Reading mutations in a minibinder for quinol monooxygenase

The target is a quinol monooxygenase from the Terrabacteria group: MNDTKNPYVTVLWEARAKAGREAEMKAFMTAAVTPSRNDLGNIDYEAHEVEGQPGTFIIYERWENRDALDRHLSAPGCRNWCLSS

The starting binder has 93 residues: LSLFVDEPGEIVAKLSPDKKSVILYLKSEKGEETELKNPSPALKDMVLNALRKKGKIVIKVSRFESPDRVLQSISIYNPDGLFDPRILIEYPN

In silico complex, binder last:
């Protein structure tokens, strides 16, 4: 039996821009990548526009633990746009 | 103080009597409402802004638990926002 436990928090974030707001959403997604990758405890932060579905974005994230994700979601640079806008 | 919840349900909000803040509750599948302690400032701001615009915001949470891992899904509908995210979170139990 493998006793190694996966401590990571994995996030799959998906959203489709409202009609006519695709470019604004892409700008938000693009601006979020580097700051998120620099947050303490970030392992992965990959943002993709879905091929064949313009305006639909997926972000794959891994964080060392729950506290790291909580800090990310509370950071000034992420605060409002990660959950709304 | 985060997106992590202990049971599935819907996050519902009530304006404070002075309308300057919101109080957030988790409404369980049985209809019981339990106040969320110390919700994130970002979540409170998002909900308050939606309510002030006479908008409607719906936040639904599902949760599957095994001995080792939890799989939690969060769906946010904010018609005044740029997008409506669906967030899947998987973490140790």
């Amino acid at each position: 039996m493998n006793d190694t436990k996966n401590p990571y928090v994995t996030v799959l974030w998906e959203a489709r821009a409202k009609a006519g707001r695709e470019a604004e959403m892409k700008a938000f997604m693009t601006a979020a990548v580097t700051p998120s990758r620099n947050d303490l405890g970030n392992i992965d932060y990959e943002a993709h526009e879905v091929e064949g579905q313009p305006g639909t974005f997926i972000i794959y994230e891994r964080w060392e633990n729950r506290d790291a994700l909580d800090r990310h979601l509370s950071a000034p640079g992420c605060r409002n746009w990660c959950l709304s806008s | 103080l985060s997106l992590f919840v202990d049971e599935p349900g819907e996050i519902v909000a009530k304006l404070s009597p002075d309308k300057k803040s919101v109080i957030l509750y988790l409404k369980s599948e049985k209809g019981e409402e339990t106040e969320l302690k110390n919700p994130s400032p970002a979540l409170k701001d998002m909900v308050l802004n939606a309510l002030r615009k006479k908008g409607k915001i719906v936040i639904k949470v599902s949760r599957f638990e095994s001995p080792d891992r939890v799989l939690q899904s969060i769906s946010i509908y904010n018609p005044d926002g740029l997008f409506d995210p669906r967030i899947l979170i998987e973490y140790p139990n």

The site centers on a target strand running from Val9 to Ala17, which pairs with the binder's last strand. Binder loops reach the target helices that carry Met25, Arg66 and Leu73. All structures and outcomes here come from prediction, and none has been measured. Each mutant is compared with the baseline, the best design so far, and mutations always name binder residues.

1. Q: Leu88, in the binder's last strand, makes a backbone hydrogen bond with target Leu12. How does Leu88Lys fare? A: It ranks much lower, with no reliable placement on the target. Lysine offers the same backbone, so the side chain is the likely problem, perhaps because a charge is poorly accommodated where the strands meet.

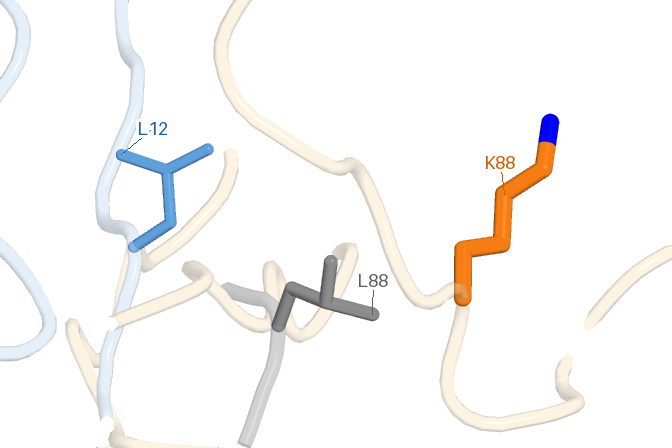
Leu88Lys overlaid on the baseline pose near target Leu12, with the old side chain gray, the new one orange and target residues blue. Throughout, dashed lines are the polar contacts of just the one model drawn; only those that persist from model to model count as bonds in the text.

2. Q: In the same strand, Pro85 rests against target Trp13, while Arg86 makes a backbone hydrogen bond and a salt bridge with target Glu14. What does Pro85Tyr + Arg86Tyr do? A: The mutant ranks lower. Tyr85 reaches target Trp13, Ala15, Trp81 and Ser85, but Tyr86 keeps only the backbone bond. Binder Leu82 also loses target Glu24 and Met25, and binder Phe83 loses target Trp13. The bulky rings may disturb their neighbors, though neither can be blamed individually.

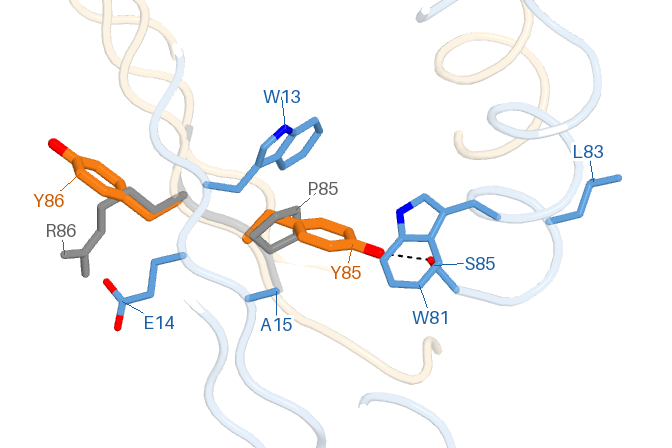
Pro85Tyr + Arg86Tyr with target Trp13, Glu14, Ala15 and Trp81.

3. Q: Loop residue Asp80 only grazes target Lys18 and Ser85, and Pro92, at the strand's end, lies against target Pro7. What follows from Asp80Tyr + Pro92Lys? A: The pair is predicted to be severely damaging, leaving the binder's position uncertain. Such modest starting contacts do not explain this, and either mutation could be responsible.

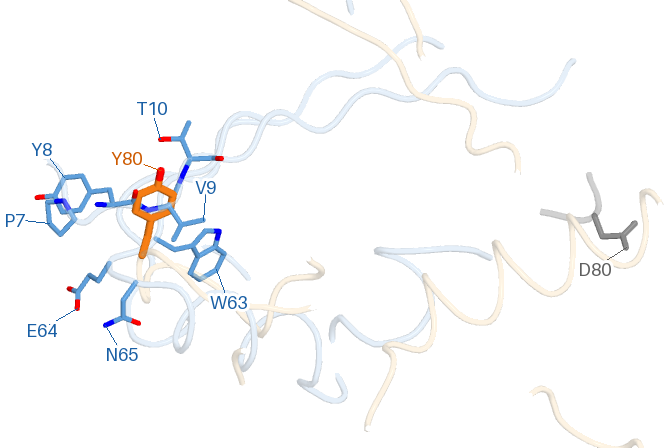
Asp80Tyr overlaid on the baseline pose, with target Pro7 to Thr10 and Trp63 to Asn65 drawn.

4. Q: Loop residue Leu82 bonds to the backbone of target Lys18 and nestles among target Arg21, Glu24, Met25, Phe28 and Ser85. Leu88 pairs with target Leu12. Where does Leu82Pro + Leu88Lys rank? A: Much lower, and no dependable complex emerges. Proline lacks a backbone NH and leucine's reach, but Leu88Lys does comparable harm alone, so the effect of Pro82 cannot be read here.

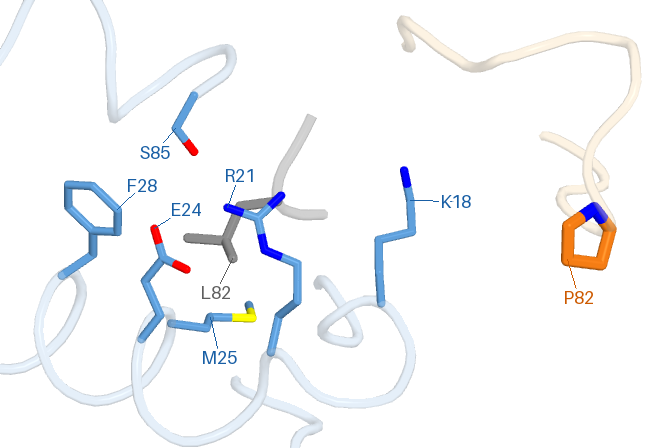
Leu82Pro overlaid on the baseline pose near target Lys18, Arg21, Glu24, Met25 and Phe28.

5. Q: From another binder strand, Arg69 hydrogen-bonds to the backbone of target Asn6 and Tyr8. What happens with Arg69Tyr? A: It is predicted to be highly damaging, and the binder finds no convincing position. Arginine is long and flexible, with several hydrogen-bond donors suited to backbone carbonyls. A rigid ring with one hydroxyl probably cannot hold this target loop in the same way.

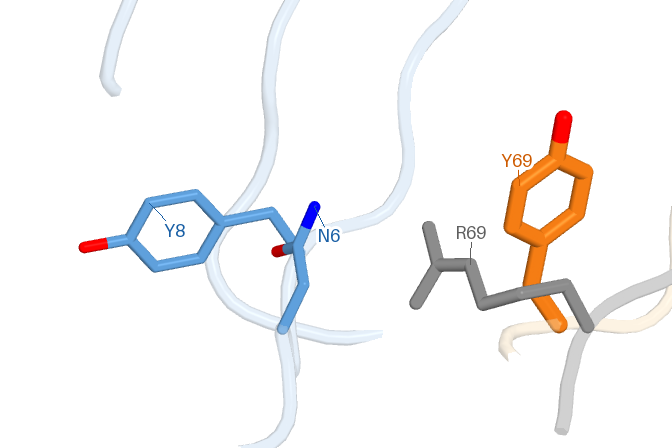
Arg69Tyr overlaid on the baseline pose near target Asn6 and Tyr8.

6. Q: Phe4, in the binder's opening loop, touches target Val9, Arg66, Leu69 and Asp70. Ile89, in the last strand, sits against target Val11. How does Phe4Tyr + Ile89Met compare? A: It ranks far below the baseline, without a trustworthy docked structure. The added hydroxyl may fit poorly among nonpolar neighbors, or methionine may support the strand less well than branched isoleucine. This pair cannot separate the two possibilities.

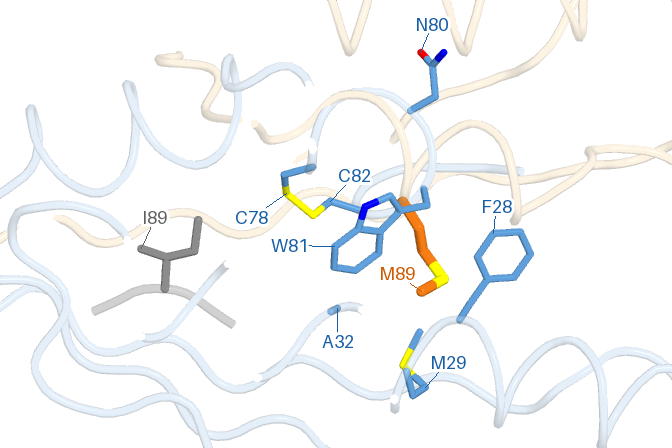
Ile89Met overlaid on the baseline pose, with target Phe28, Met29, Ala32 and Trp81 among the residues drawn.

7. Q: Pro85 contacts target Trp13 from within the paired strand. What does Pro85Ser do? A: It is predicted to be advantageous and becomes the baseline. Ser85 hydrogen-bonds to target Trp13, and binder Asp84 gains a backbone bond with target Arg16, although binder Pro79 loses its bond to target Lys18. A small polar residue probably lets the strands pair more fully. The Arg16 bond also appears in the lower-ranked mutant carrying Tyr85, so it is not enough by itself.

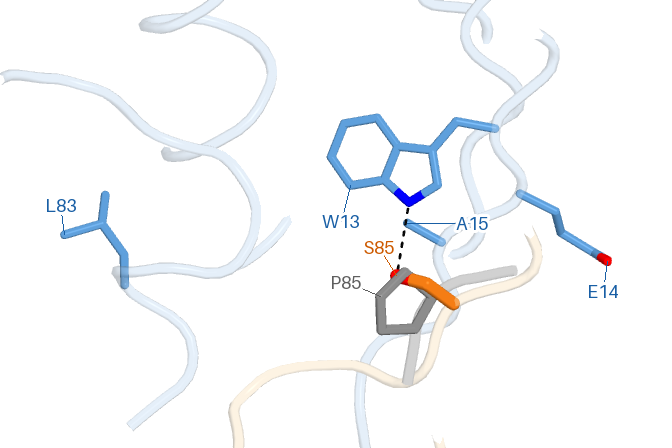
Pro85Ser with target Trp13, Glu14 and Ala15.

8. Q: In the opening loop, Leu3 leans on target Leu73, while Val5 has no lasting target contact. What comes of Leu3Phe + Val5Pro? A: The mutant ranks higher, and both mutations join Pro85Ser in the baseline. Phe3 keeps target Leu73 and adds a backbone hydrogen bond to target Asp70. Binder Phe4 trades target Val9, Arg66 and Leu69 for Leu73, binder Ala42 meets target Ser74, and binder Gln72 bonds to target Arg66. Pro5 stays off the target but may stiffen the rearranged loop. The credit belongs to the pair.

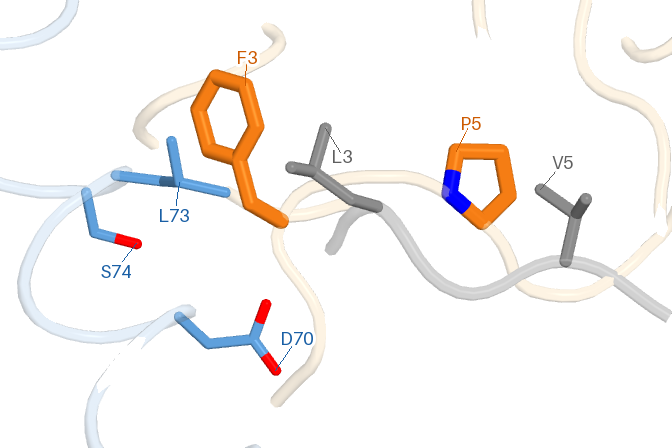
Leu3Phe + Val5Pro with target Asp70, Leu73 and Ser74, and the earlier binder overlaid on the new pose.

9. Q: Two loop residues make only glancing contacts, Leu1 with target Asp70 and Gly81 with target Lys18 and Arg21. How does Leu1Phe + Gly81Val fare? A: It ranks lower. Phe1 remains peripheral, while Val81 makes a backbone hydrogen bond to target Lys18 and touches target Cys82. The contacts offer no clear explanation. Valine may strain a loop that suits glycine, but that mutation is not tested alone.

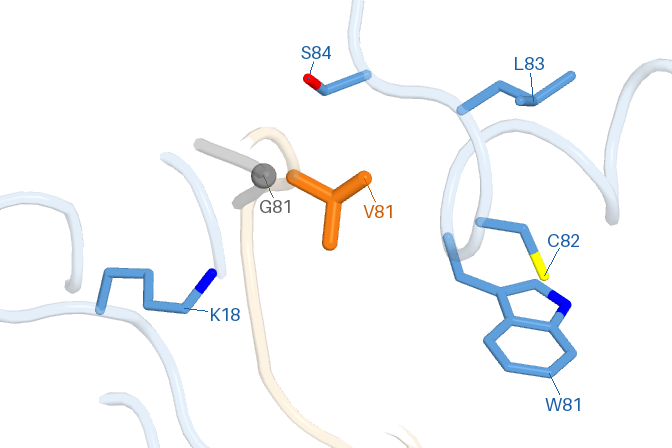
Gly81Val with target Lys18, Trp81 and Cys82.

10. Q: Phe83, at the start of the last strand, sits among target Ala15, Met25, Phe28, Met29 and Trp81. What is the effect of Phe83Tyr? A: It is predicted to be tolerated, and the baseline stays. Tyr83 keeps these neighbors except Met29 and hydrogen-bonds to the backbone of target Trp81. The ring seems to do the same job, with no net benefit from the hydroxyl.

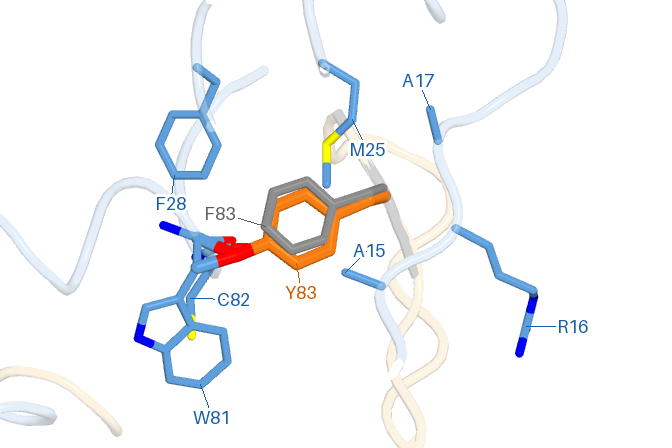
Phe83Tyr with target Ala15, Met25, Phe28 and Trp81.

11. Q: With Phe83 in that same nonpolar pocket, where does Phe83His rank? A: About level with the baseline, which is retained. His83 touches target Ala15, Met25 and Trp81 and bonds to the Trp81 backbone, but misses target Phe28 and Met29. The hydrogen bond may offset the smaller ring, as may a contact that binder Leu82 gains with target Phe28.

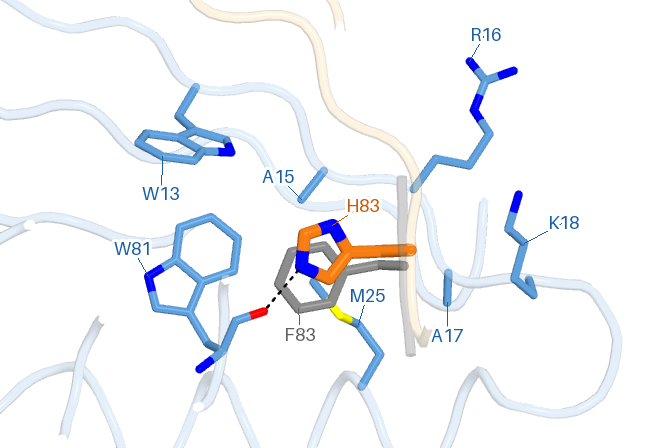
Phe83His with target Ala15, Met25 and Trp81.

12. Q: Pro92 lies against target Pro7. What happens with Pro92Ala? A: The ranking hardly moves, so proline stays. Ala92 gives up target Pro7 and merely brushes target Asn6, suggesting that this contact at the strand's end contributes little.

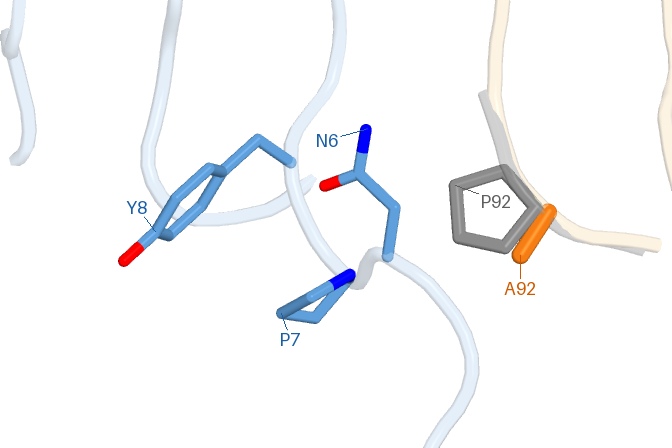
Pro92Ala with target Asn6, Pro7 and Tyr8.

13. Q: Phe3 touches target Leu73 and bonds through its backbone to target Asp70, while Leu88 pairs with target Leu12. What does Phe3Met + Leu88Tyr do? A: The pair is predicted to be tolerated and is not carried forward. Met3 loses the Asp70 bond but contacts target Leu73 and Cys82, and Tyr88 preserves the strand pairing. Methionine apparently supplies enough nonpolar surface. The fit of tyrosine at 88 suggests that lysine's trouble there is charge more than size.

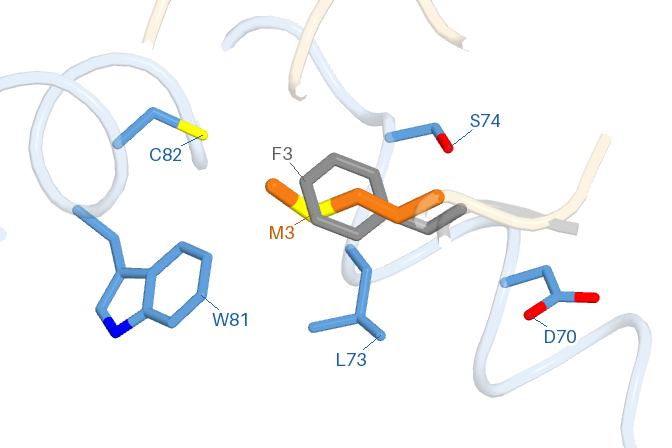
Phe3Met with target Asp70, Leu73 and Cys82.

14. Q: Starting again from Phe3 and its contacts with target Asp70 and Leu73, how does Phe3Tyr compare? A: It ranks about the same, leaving the baseline in place. Tyr3 keeps both contacts and adds target Ser74. This helix surface seems to accept several large, uncharged side chains.

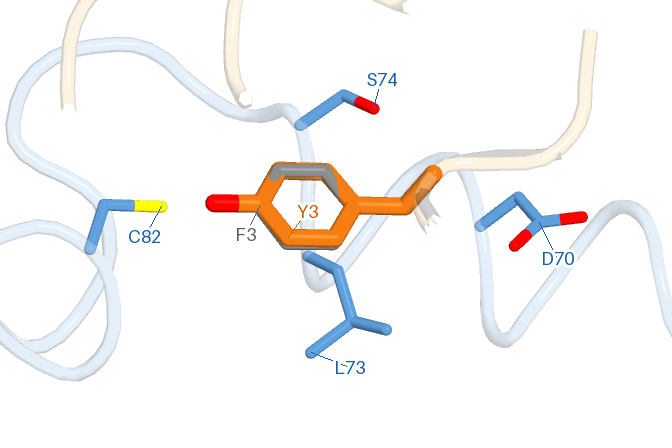
Phe3Tyr with target Asp70, Leu73 and Ser74.

15. Q: Late in the last strand, Tyr91 lies against target Val9 and Arg66 and hydrogen-bonds to the arginine. What follows from Tyr91Glu? A: The mutation is predicted to be neutral and is not kept. Glu91 still touches both residues and forms a salt bridge with target Arg66. The charge pair probably just replaces what the ring and hydroxyl provide.

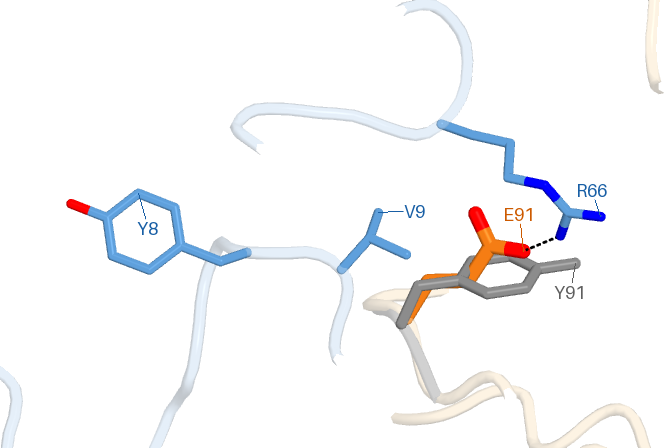
Tyr91Glu with target Tyr8, Val9 and Arg66.

16. Q: Loop residue Asn78 hydrogen-bonds through its backbone to target Lys18, and strand residue Glu90 pairs with the backbone of target Thr10. Where does Asn78His + Glu90Ser rank? A: Roughly alongside the baseline, which stands. Both bonds survive, probably because they use the binder's main chain and ask little of these side chains.

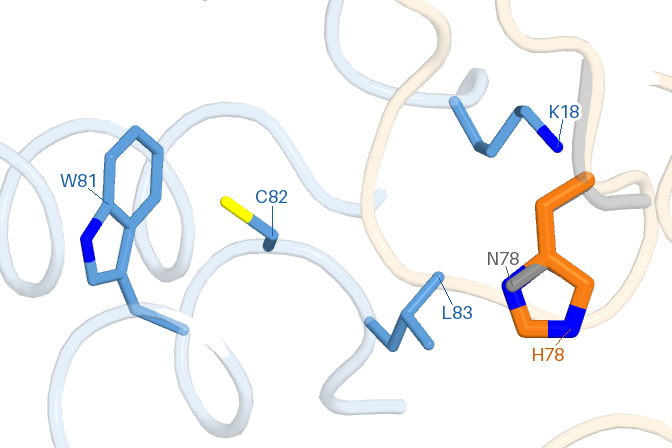
Asn78His with target Lys18, Trp81 and Cys82.

17. Q: Leu82 bonds to the backbone of target Lys18 and now contacts target Arg21, Glu24 and Met25. Leu88 still pairs with target Leu12. How does Leu82Ile + Leu88Tyr fare? A: It ranks lower, and the binder shifts on the target. Tyr88 keeps its bond and leans on target Leu12, but Ile82 holds no consistent contact. Binder Asn78 loses target Lys18, and binder Phe83 loses target Ala15 and Met25. Since Tyr88 is tolerated alongside Met3, suspicion falls on isoleucine, whose branching near the backbone may not suit this loop, although it is not tested alone.

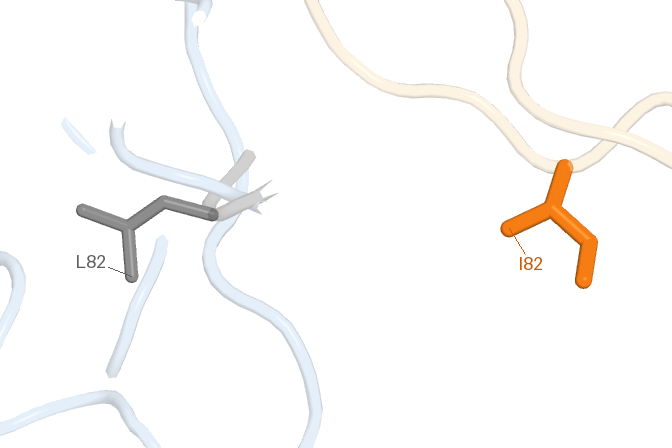
Leu82Ile, with the earlier binder overlaid on the new pose and no target residue near enough to draw.

The best design carries Leu3Phe + Val5Pro + Pro85Ser and ranks higher than the start, with a confidently predicted interface: LSFFPDEPGEIVAKLSPDKKSVILYLKSEKGEETELKNPSPALKDMVLNALRKKGKIVIKVSRFESPDRVLQSISIYNPDGLFDSRILIEYPN

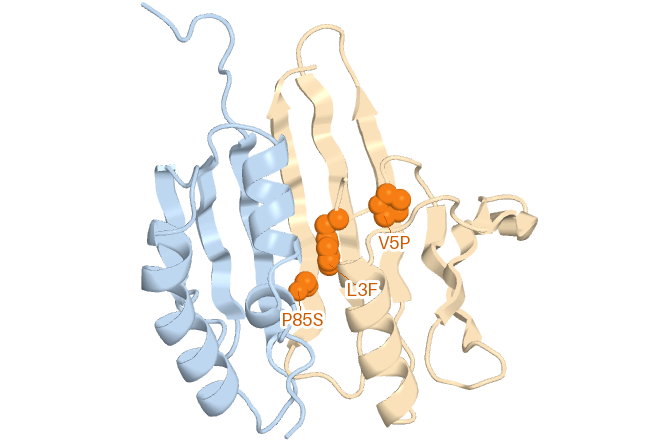
The final complex, with the target pale blue, the binder pale orange and the side chains that differ from the start as orange spheres.

The predictions favor a binder strand whose positions 84, 86, 88 and 90 pair with the backbone of target Arg16, Glu14, Leu12 and Thr10. Along it, they favor small, polar serine at 85 beside target Trp13, and an uncharged residue such as leucine or tyrosine at 88. Nonpolar Ile87 and Ile89 cover target Trp13 and Val11 in the best design.

Around the strand, the preferred binder has leucine at 82 and an aromatic ring at 83 against the target's Met25 helix, arginine at 69 for the backbone of the target's Asn6 loop, and tyrosine or glutamate at 91 for target Arg66. Near target Leu73, it has phenylalanine, tyrosine or methionine at 3, each modelled with Phe4 and Pro5. Binder positions 78, 90 and 92 appear more forgiving.

The clearest mutations to avoid are Leu88Lys and Arg69Tyr. The predictions also disfavor replacing Leu82 or Gly81, placing tyrosines at both 85 and 86, and making Phe4Tyr + Ile89Met or Asp80Tyr + Pro92Lys, though that evidence comes only from paired mutations.